A binder for this site on a Burkholderiaceae glutaredoxin has to satisfy two kinds of chemistry at once. Tryptophan, tyrosine and histidine rings offer surfaces to cover, while arginine and acidic side chains nearby need polar partners or access to water. Every statement about binding here rests on computed structures and rankings, and none on experiment.

Target sequence: MTKTAPLTLYGRAWCHLCDDMRAALEPLLAEFGAQLVVIDVDSDPLLEARYNELVPVLVCDGVQLCHYHLDEARVRGALAARVAGAEPAR

Starting binder, an 89-residue minibinder: SREELEEILEKVKKMKAKYIYWIEMNKAKIELAEERLEELRQQGGAGAAEEIREVEEEIEELKERIRVLRGQIEHFMEIIEELEELLAQ

A model of the two together, with the target as the first chain:
Amino acid sequence: MTKTAPLTLYGRAWCHLCDDMRAALEPLLAEFGAQLVVIDVDSDPLLEARYNELVPVLVCDGVQLCHYHLDEARVRGALAARVAGAEPAR
Amino acid sequence: SREELEEILEKVKKMKAKYIYWIEMNKAKIELAEERLEELRQQGGAGAAEEIREVEEEIEELKERIRVLRGQIEHFMEIIEELEELLAQ
């Protein structure tokens, strides 16, 4: 059964903030059983124009959760809400 | 290889130049926002108070953006130094 779409991190090469955000995400992803897809914005001119100087940008289900620095509270809240919505509620 | 390192070095230098350009563009946005803020403060009124807060928030966001971009430029400079040392060997 497919649970949820992965979180998406829009970043680029040689980006220490992108590396920092990935590292900070790892324990949250493990805690919630979530997956991350990393996309290099420089591989697509439309993504480059959209995200440009704002990378890294973290998106969940089409909603930007944070950029530059991880907002743990927002990410944790989004991941918790997805788990609750994916399981039968009582 | 040496050719691969030289290509990477050129790409990082171009990316650094792009970040410098972004800093200058965001500085220009701050200048415009500061001019607008001065105009609003001279006008006053209850409606101006809300717009003043919005413009002040915009200025703070732009300043944070510039701070982040400067940090990334420092990172690019570290990478450039490492690549230039390798190429000098």

The binder meets the site with two helices. From the first, I8, K11 and V12 lie against target W14, M15 and Y19 meet target R12, and K18 pairs with target E48. Binder W22 spans target R12, N52 and E53, and N26 hydrogen-bonds to that glutamate. From the second helix, R65 and L69 also meet target E53, V68 rests on target Y68, Q72 and H75 contact target H16, and F76 and I79 help enclose the target tryptophan. All swaps are in the binder, and each design is made from the best design so far and compared with it.

Design 1 swaps V to T at position 12, K to R at position 18 and G to A at position 71. It scores below the starting design. The arginine adds a salt bridge to target D42 and keeps the one to E48, but sits near the like charge of target R12. The more polar threonine only grazes target W14, binder I79 loses that ring, and the alanine makes no lasting contact. Poorer cover of the tryptophan may outweigh the new ion pair.

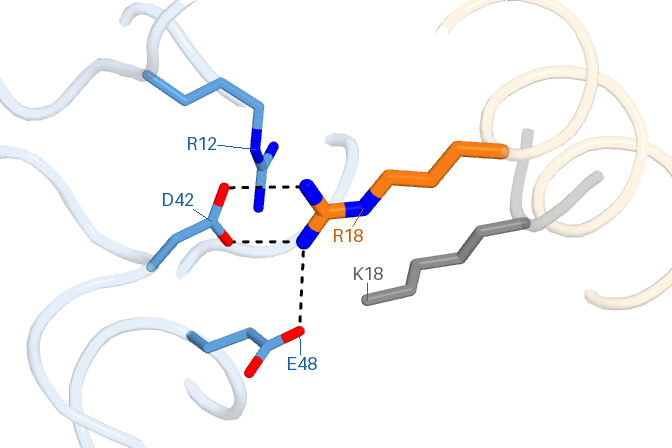
K to R at position 18 beside target R12, D42 and E48, with the old side chain gray, the new one orange and target residues blue. Throughout, dashed lines are the polar contacts of just the one model drawn; the description keeps to bonds found in a majority of the models.

Design 2 swaps I to E at position 8 and E to R at position 56. Computed binding goes up. Like the isoleucine, E8 lies against target W14, but it adds a hydrogen bond, plausibly to the indole NH. Position 56 stays clear of the target with either residue. The new bond is the likelier explanation, although the swaps are not tested separately. Both carry forward in what is now the best design so far.

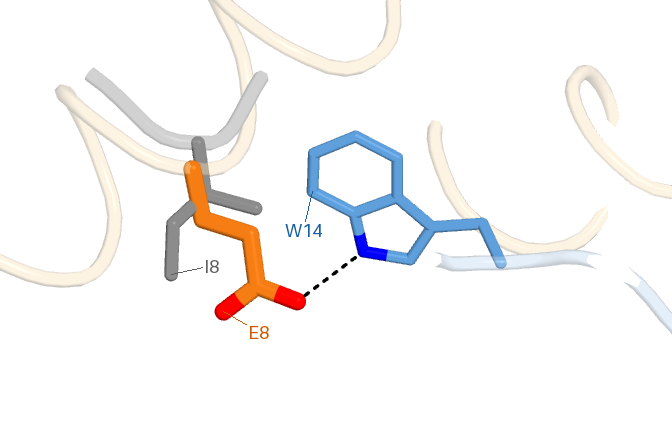
I to E at position 8, next to target W14.

Design 3 swaps W to M at position 22, A to G at position 46 and F to L at position 76. It ranks lower. Methionine keeps the tryptophan's contacts with target N52 and E53 but not R12, and leucine still covers target W14. Binder R65 comes away from target L54 and Y68, and binder L69 from target E53. Position 46 is outside the interface, though glycine could loosen its helix. The contacts single out no cause.

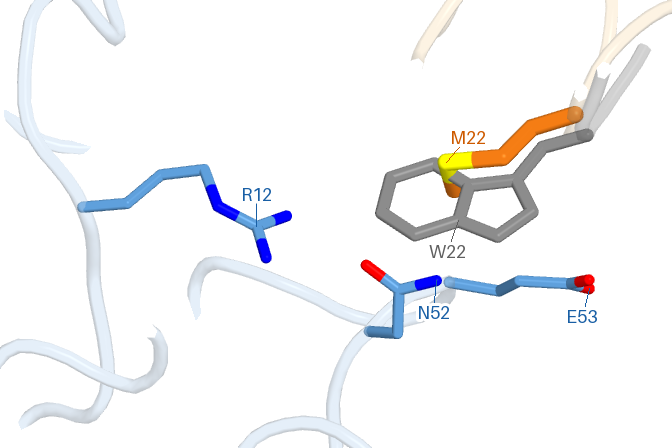
W to M at position 22, with target R12, N52 and E53.

Design 4 swaps W to L at position 22, N to L at position 26 and H to Q at position 75. It scores far below the best design so far, and no reliable bound structure emerges, so only the old contacts can guide an explanation. Leucine cannot replace the hydrogen bond from N26 to target E53, and the rings that covered target R12 and H16 are both gone.

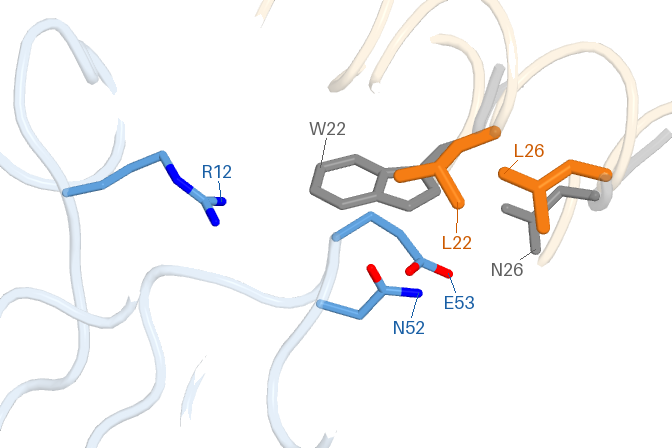
W to L at position 22 and N to L at position 26, near target R12, N52 and E53.

Design 5 swaps M to D at position 15 and V to F at position 68. Computed binding drops sharply, leaving the binder's placement uncertain. Aspartate might seem a good partner for target R12, but it lacks the long nonpolar chain that methionine laid against that residue. Phenylalanine may also be too bulky where valine met target Y68.

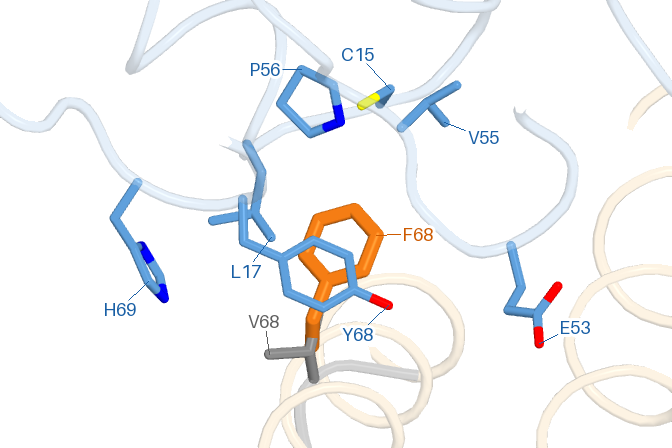
V to F at position 68, laid onto the earlier pose among target C15, L17, E53, V55, P56, Y68 and H69.

Design 6 swaps W to R at position 22 and L to H at position 69. The pair is predicted to impair binding severely, and the model settles on no dependable complex. Both old residues lay against target E53. Arginine could pair with that acid, but it also brings positive charge toward target R12, while histidine puts a rigid polar ring in place of leucine.

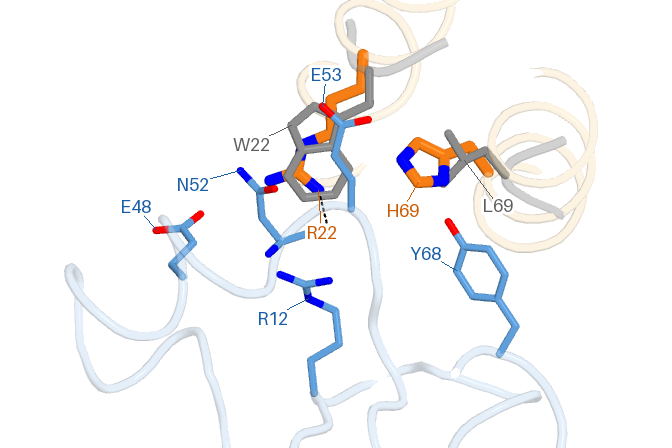
W to R at position 22 and L to H at position 69, with target R12, E48, N52, E53 and Y68.

Design 7 swaps K to R at position 18, Y to V at position 19 and Q to S at position 72. It ranks much lower, without a trustworthy pose. Arginine preserves the charge that paired with target E48. Valine and serine, however, are probably too short to reproduce the tyrosine's contact with target R12 and the glutamine's hydrogen bond to the backbone of target W14.

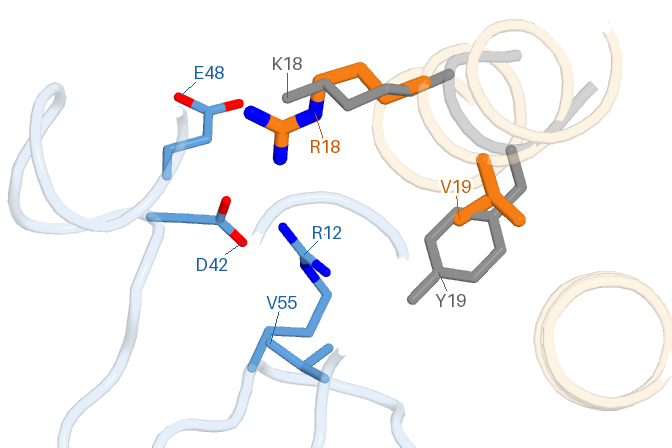
K to R at position 18 and Y to V at position 19, laid onto the earlier pose by target R12, D42, E48 and V55.

Design 8 swaps E to Y at position 8, W to N at position 22 and R to H at position 65. It is predicted to bind far more weakly, in no well-defined orientation. R65 had formed a salt bridge with target E53 while lying along target L54 and Y68, a role that the shorter, mostly neutral histidine is unlikely to fill. The glutamate that bonded to target W14 and the broad ring at 22 disappear too.

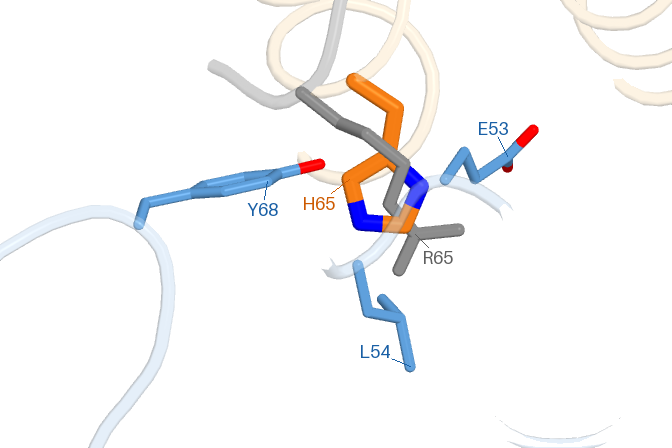
R to H at position 65, beside target E53, L54 and Y68.

Design 9 swaps K to M at position 18, Y to S at position 19 and V to P at position 68. Computed binding falls steeply, and the arrangement of the complex is unresolved. Methionine cannot form the salt bridge to target E48, and serine offers target R12 little surface. Proline, lacking a backbone NH, may distort the second helix where it meets target Y68.

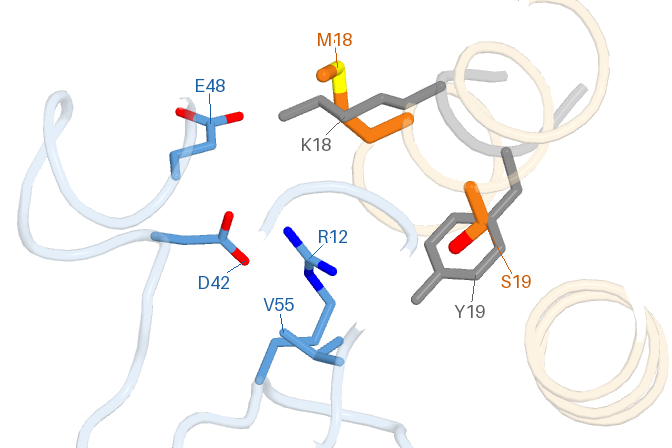
K to M at position 18 and Y to S at position 19, laid onto the earlier pose by target R12, D42, E48 and V55.

Design 10 swaps N to V at position 26 and V to M at position 68. It scores below the best design so far. Methionine reaches further than the old valine, adding target L17 and H69 to the contact with target Y68. V26, meanwhile, gives up the hydrogen bond to target E53 and makes nothing in its place. The wider packing apparently does not repay that loss, though either swap could be responsible.

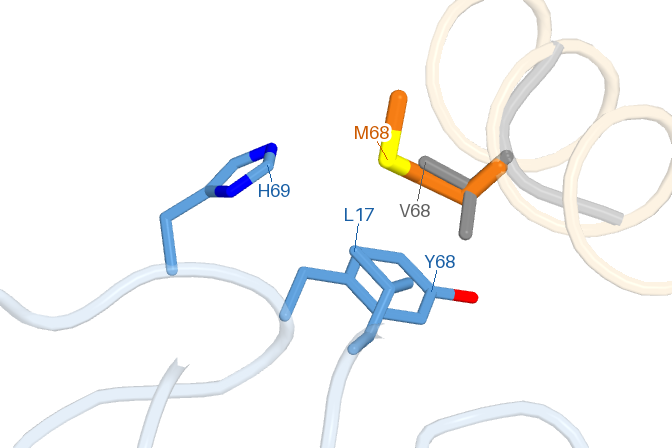
V to M at position 68, with target L17, Y68 and H69.

Design 11 swaps Y to E at position 19 and H to M at position 75. It ranks far lower and yields no convincing complex. The old rings rested on target R12 and H16, and both give way to flexible chains. Glutamate could attract the arginine, but the target's nearby acids may repel it.

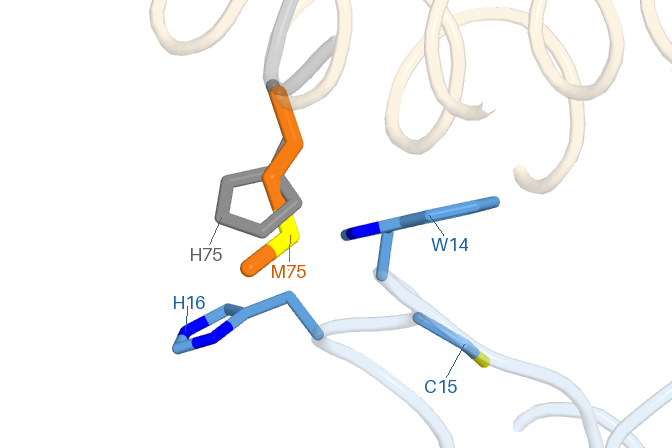
H to M at position 75, laid onto the earlier pose near target W14, C15 and H16.

Design 12 swaps Y to W at position 19, E to D at position 61 and L to A at position 69. Predicted binding is much weaker, with the pose in doubt. Tryptophan is larger than the tyrosine that met target R12 and lacks its hydroxyl. Alanine shortens the side chain that touched target E53, and E61 had no lasting contact. Their separate effects cannot be read from this result.

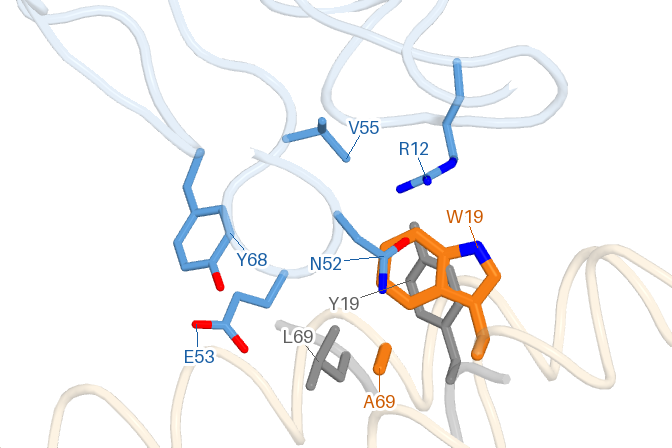
Y to W at position 19 and L to A at position 69, with target R12, N52, E53, V55 and Y68.

Design 13 swaps K to E at position 11, E to G at position 64 and L to Y at position 69. It scores far below the best design so far and cannot be placed reliably. Glutamate has less hydrocarbon than lysine to lay on target W14, and tyrosine may crowd target E53. E64 only brushed target H69, but glycine there could weaken the helix.

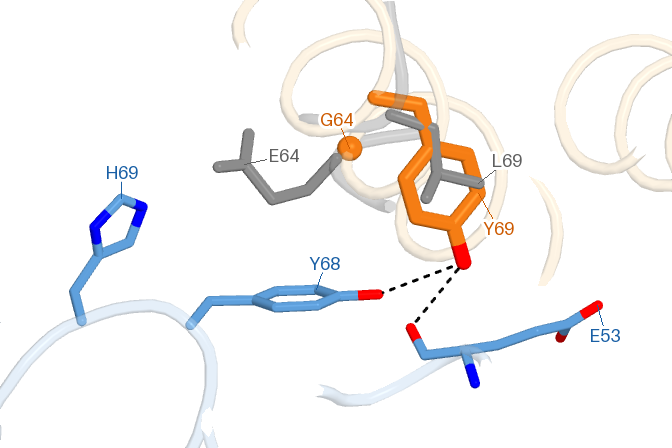
L to Y at position 69 and E to G at position 64, near target E53, Y68 and H69.

Design 14 swaps V to L at position 12, N to R at position 26 and I to W at position 79. Computed binding goes down a long way, and no clear docking remains. V12 and I79 both touched target W14, so enlarging them together may overfill the space around its ring. Arginine suits target E53 in charge but may be too long to stand in for asparagine.

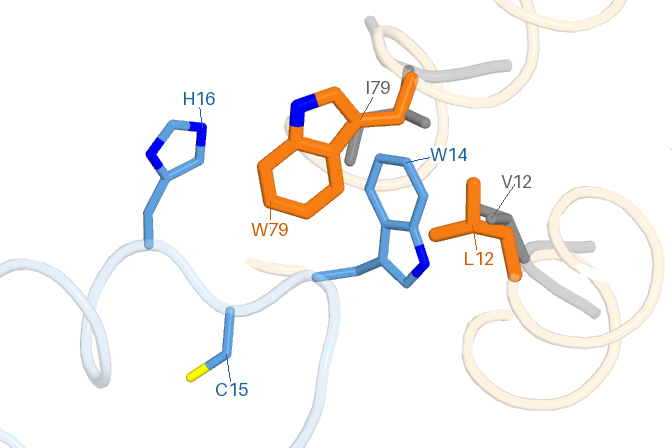
I to W at position 79 and V to L at position 12, around target W14, C15 and H16.

Design 15 swaps W to M at position 22, L to A at position 69 and F to L at position 76. It is predicted to bind far more tightly. M22 keeps target N52 and E53 while releasing R12, L76 still covers target W14, and A69 no longer touches the target. Binder K18 gains a salt bridge to target D42, near the like charge of target R12, and binder E64 settles against target Y68 as binder R65 leaves it.

Design 3 shares the methionine and leucine, and several of these shifts, yet ranks lower. The difference is that this design has alanine at 69 and no glycine at 46. Less bulk at 69 may let the helices seat better, but the contacts do not establish this, and the same alanine does not rescue design 12. All three swaps carry forward as the best design so far.

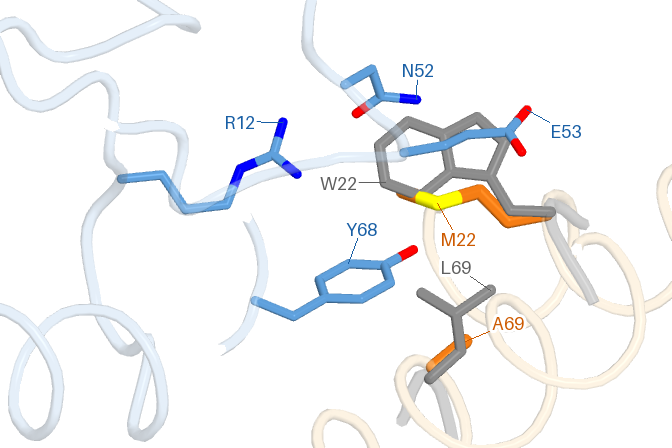
W to M at position 22 and L to A at position 69, with target R12, N52, E53 and Y68.

Design 16 swaps K to L at position 11, V to L at position 68 and L to W at position 76. It ranks much lower, with no credible bound arrangement. K11 and L76 flanked target W14, and V68 fitted against target L17 and Y68. The replacements are all hydrophobic, which suggests that shape matters as well as nonpolar surface, although losing the lysine's charge may contribute.

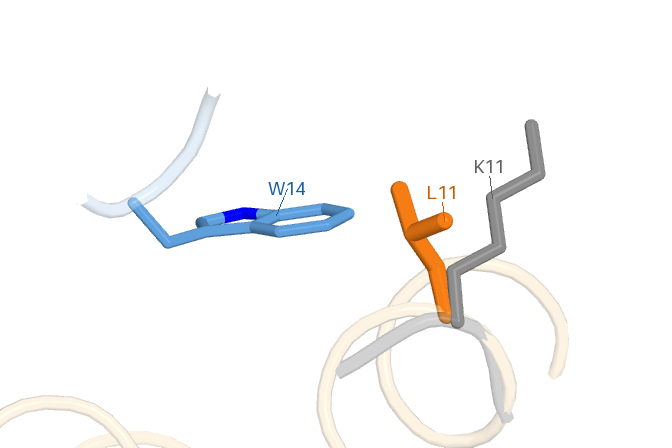
K to L at position 11, laid onto the earlier pose beside target W14.

Design 17 swaps M to N at position 15 and K to Y at position 29. These are predicted to impair binding greatly. Methionine lay against both target R12 and W14, whereas asparagine only skims target A13 and W14. Binder Y19 also loses its hydrogen bond to target R12, and binder M22 leaves target N52. Position 29 makes no lasting contact either way, so the short polar residue at 15 is the likelier cause, consistent with the aspartate in design 5.

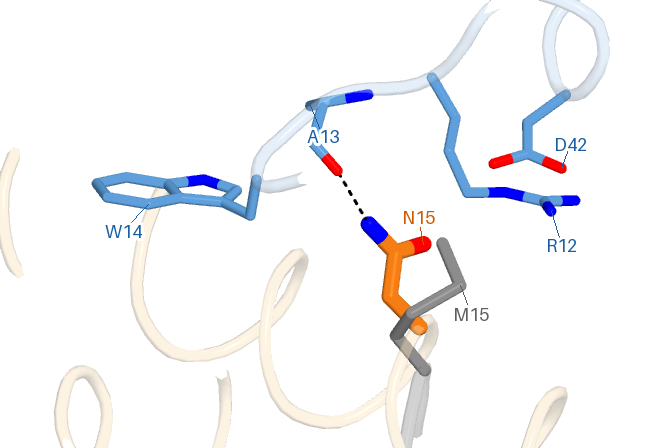
M to N at position 15, with target R12, A13, W14 and D42.

Design 18 swaps E to W at position 8, L to D at position 76 and I to Y at position 79. It scores far below the best design so far. Both new aromatics touch target W14, but the hydrogen bond from position 8 is lost, D76 hardly reaches the ring, and binder K11 and M15 come away from it. Added rings seem unable to compensate for a disrupted pocket with a charge in its nonpolar wall.

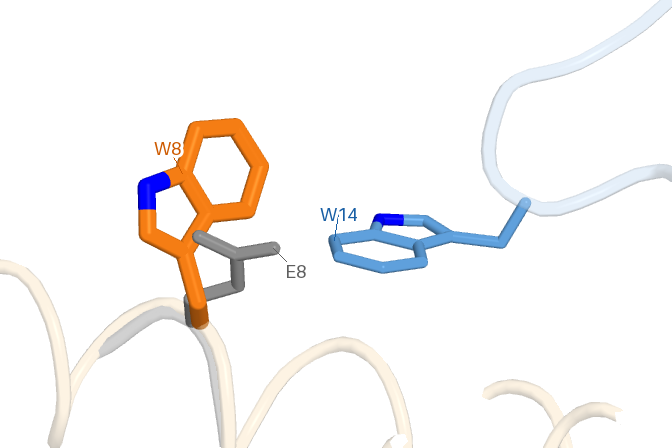
E to W at position 8, next to target W14.

Design 19 swaps K to G at position 11, K to A at position 18 and L to S at position 76. Computed binding plunges, and the model finds no secure pose. Glycine and serine strip cover from target W14, while alanine cannot maintain the salt bridges to target D42 and E48. Any of these losses could contribute.

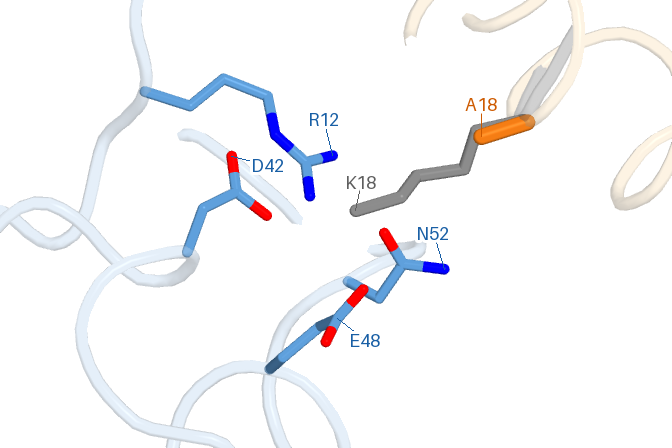
K to A at position 18, laid onto the earlier pose near target R12, D42, E48 and N52.

The best design overall is design 15, which ranks far above the start and has a confidently modelled interface. It carries E8 and R56 from design 2, together with M22, A69 and L76.

Final sequence: SREELEEELEKVKKMKAKYIYMIEMNKAKIELAEERLEELRQQGGAGAAEEIREVREEIEELKERIRVARGQIEHLMEIIEELEELLAQ

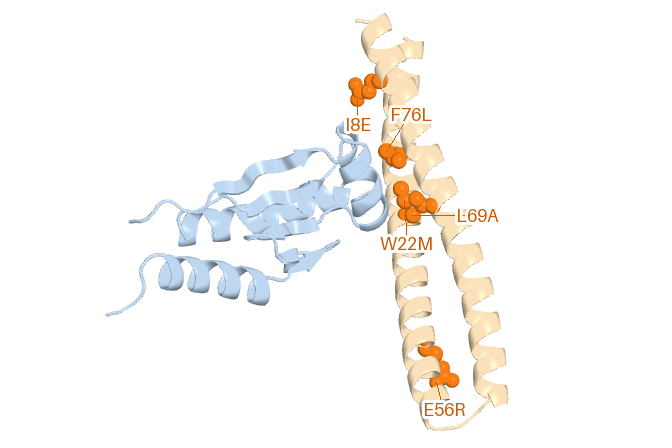
The final complex, with the target pale blue, the binder pale orange and side chains that differ from the start as orange spheres.

The predictions favor a close-fitting enclosure for target W14: the lysine chain at binder position 11, moderately sized nonpolar residues at 12, 76 and 79, and a hydrogen-bonding glutamate at 8. A long nonpolar methionine at 15 bridges target W14 and R12, and tyrosine at 19 hydrogen-bonds to that arginine.

For the target's acids, they favor lysine at binder position 18 facing D42 and E48, and asparagine at 26 with arginine at 65 facing E53. Beside these, flexible methionine at 22 works in combination with small alanine at 69. Binder V68 and E64 cover target Y68, and binder H75 rests on target H16.

Since every design changes several residues, the cautions apply to combinations. The predictions disfavor short polar residues at binder positions 15 and 76, extra bulk around the target tryptophan, rings at 69, loss of the polar partners for the target's acids, and glycine or proline within the helices.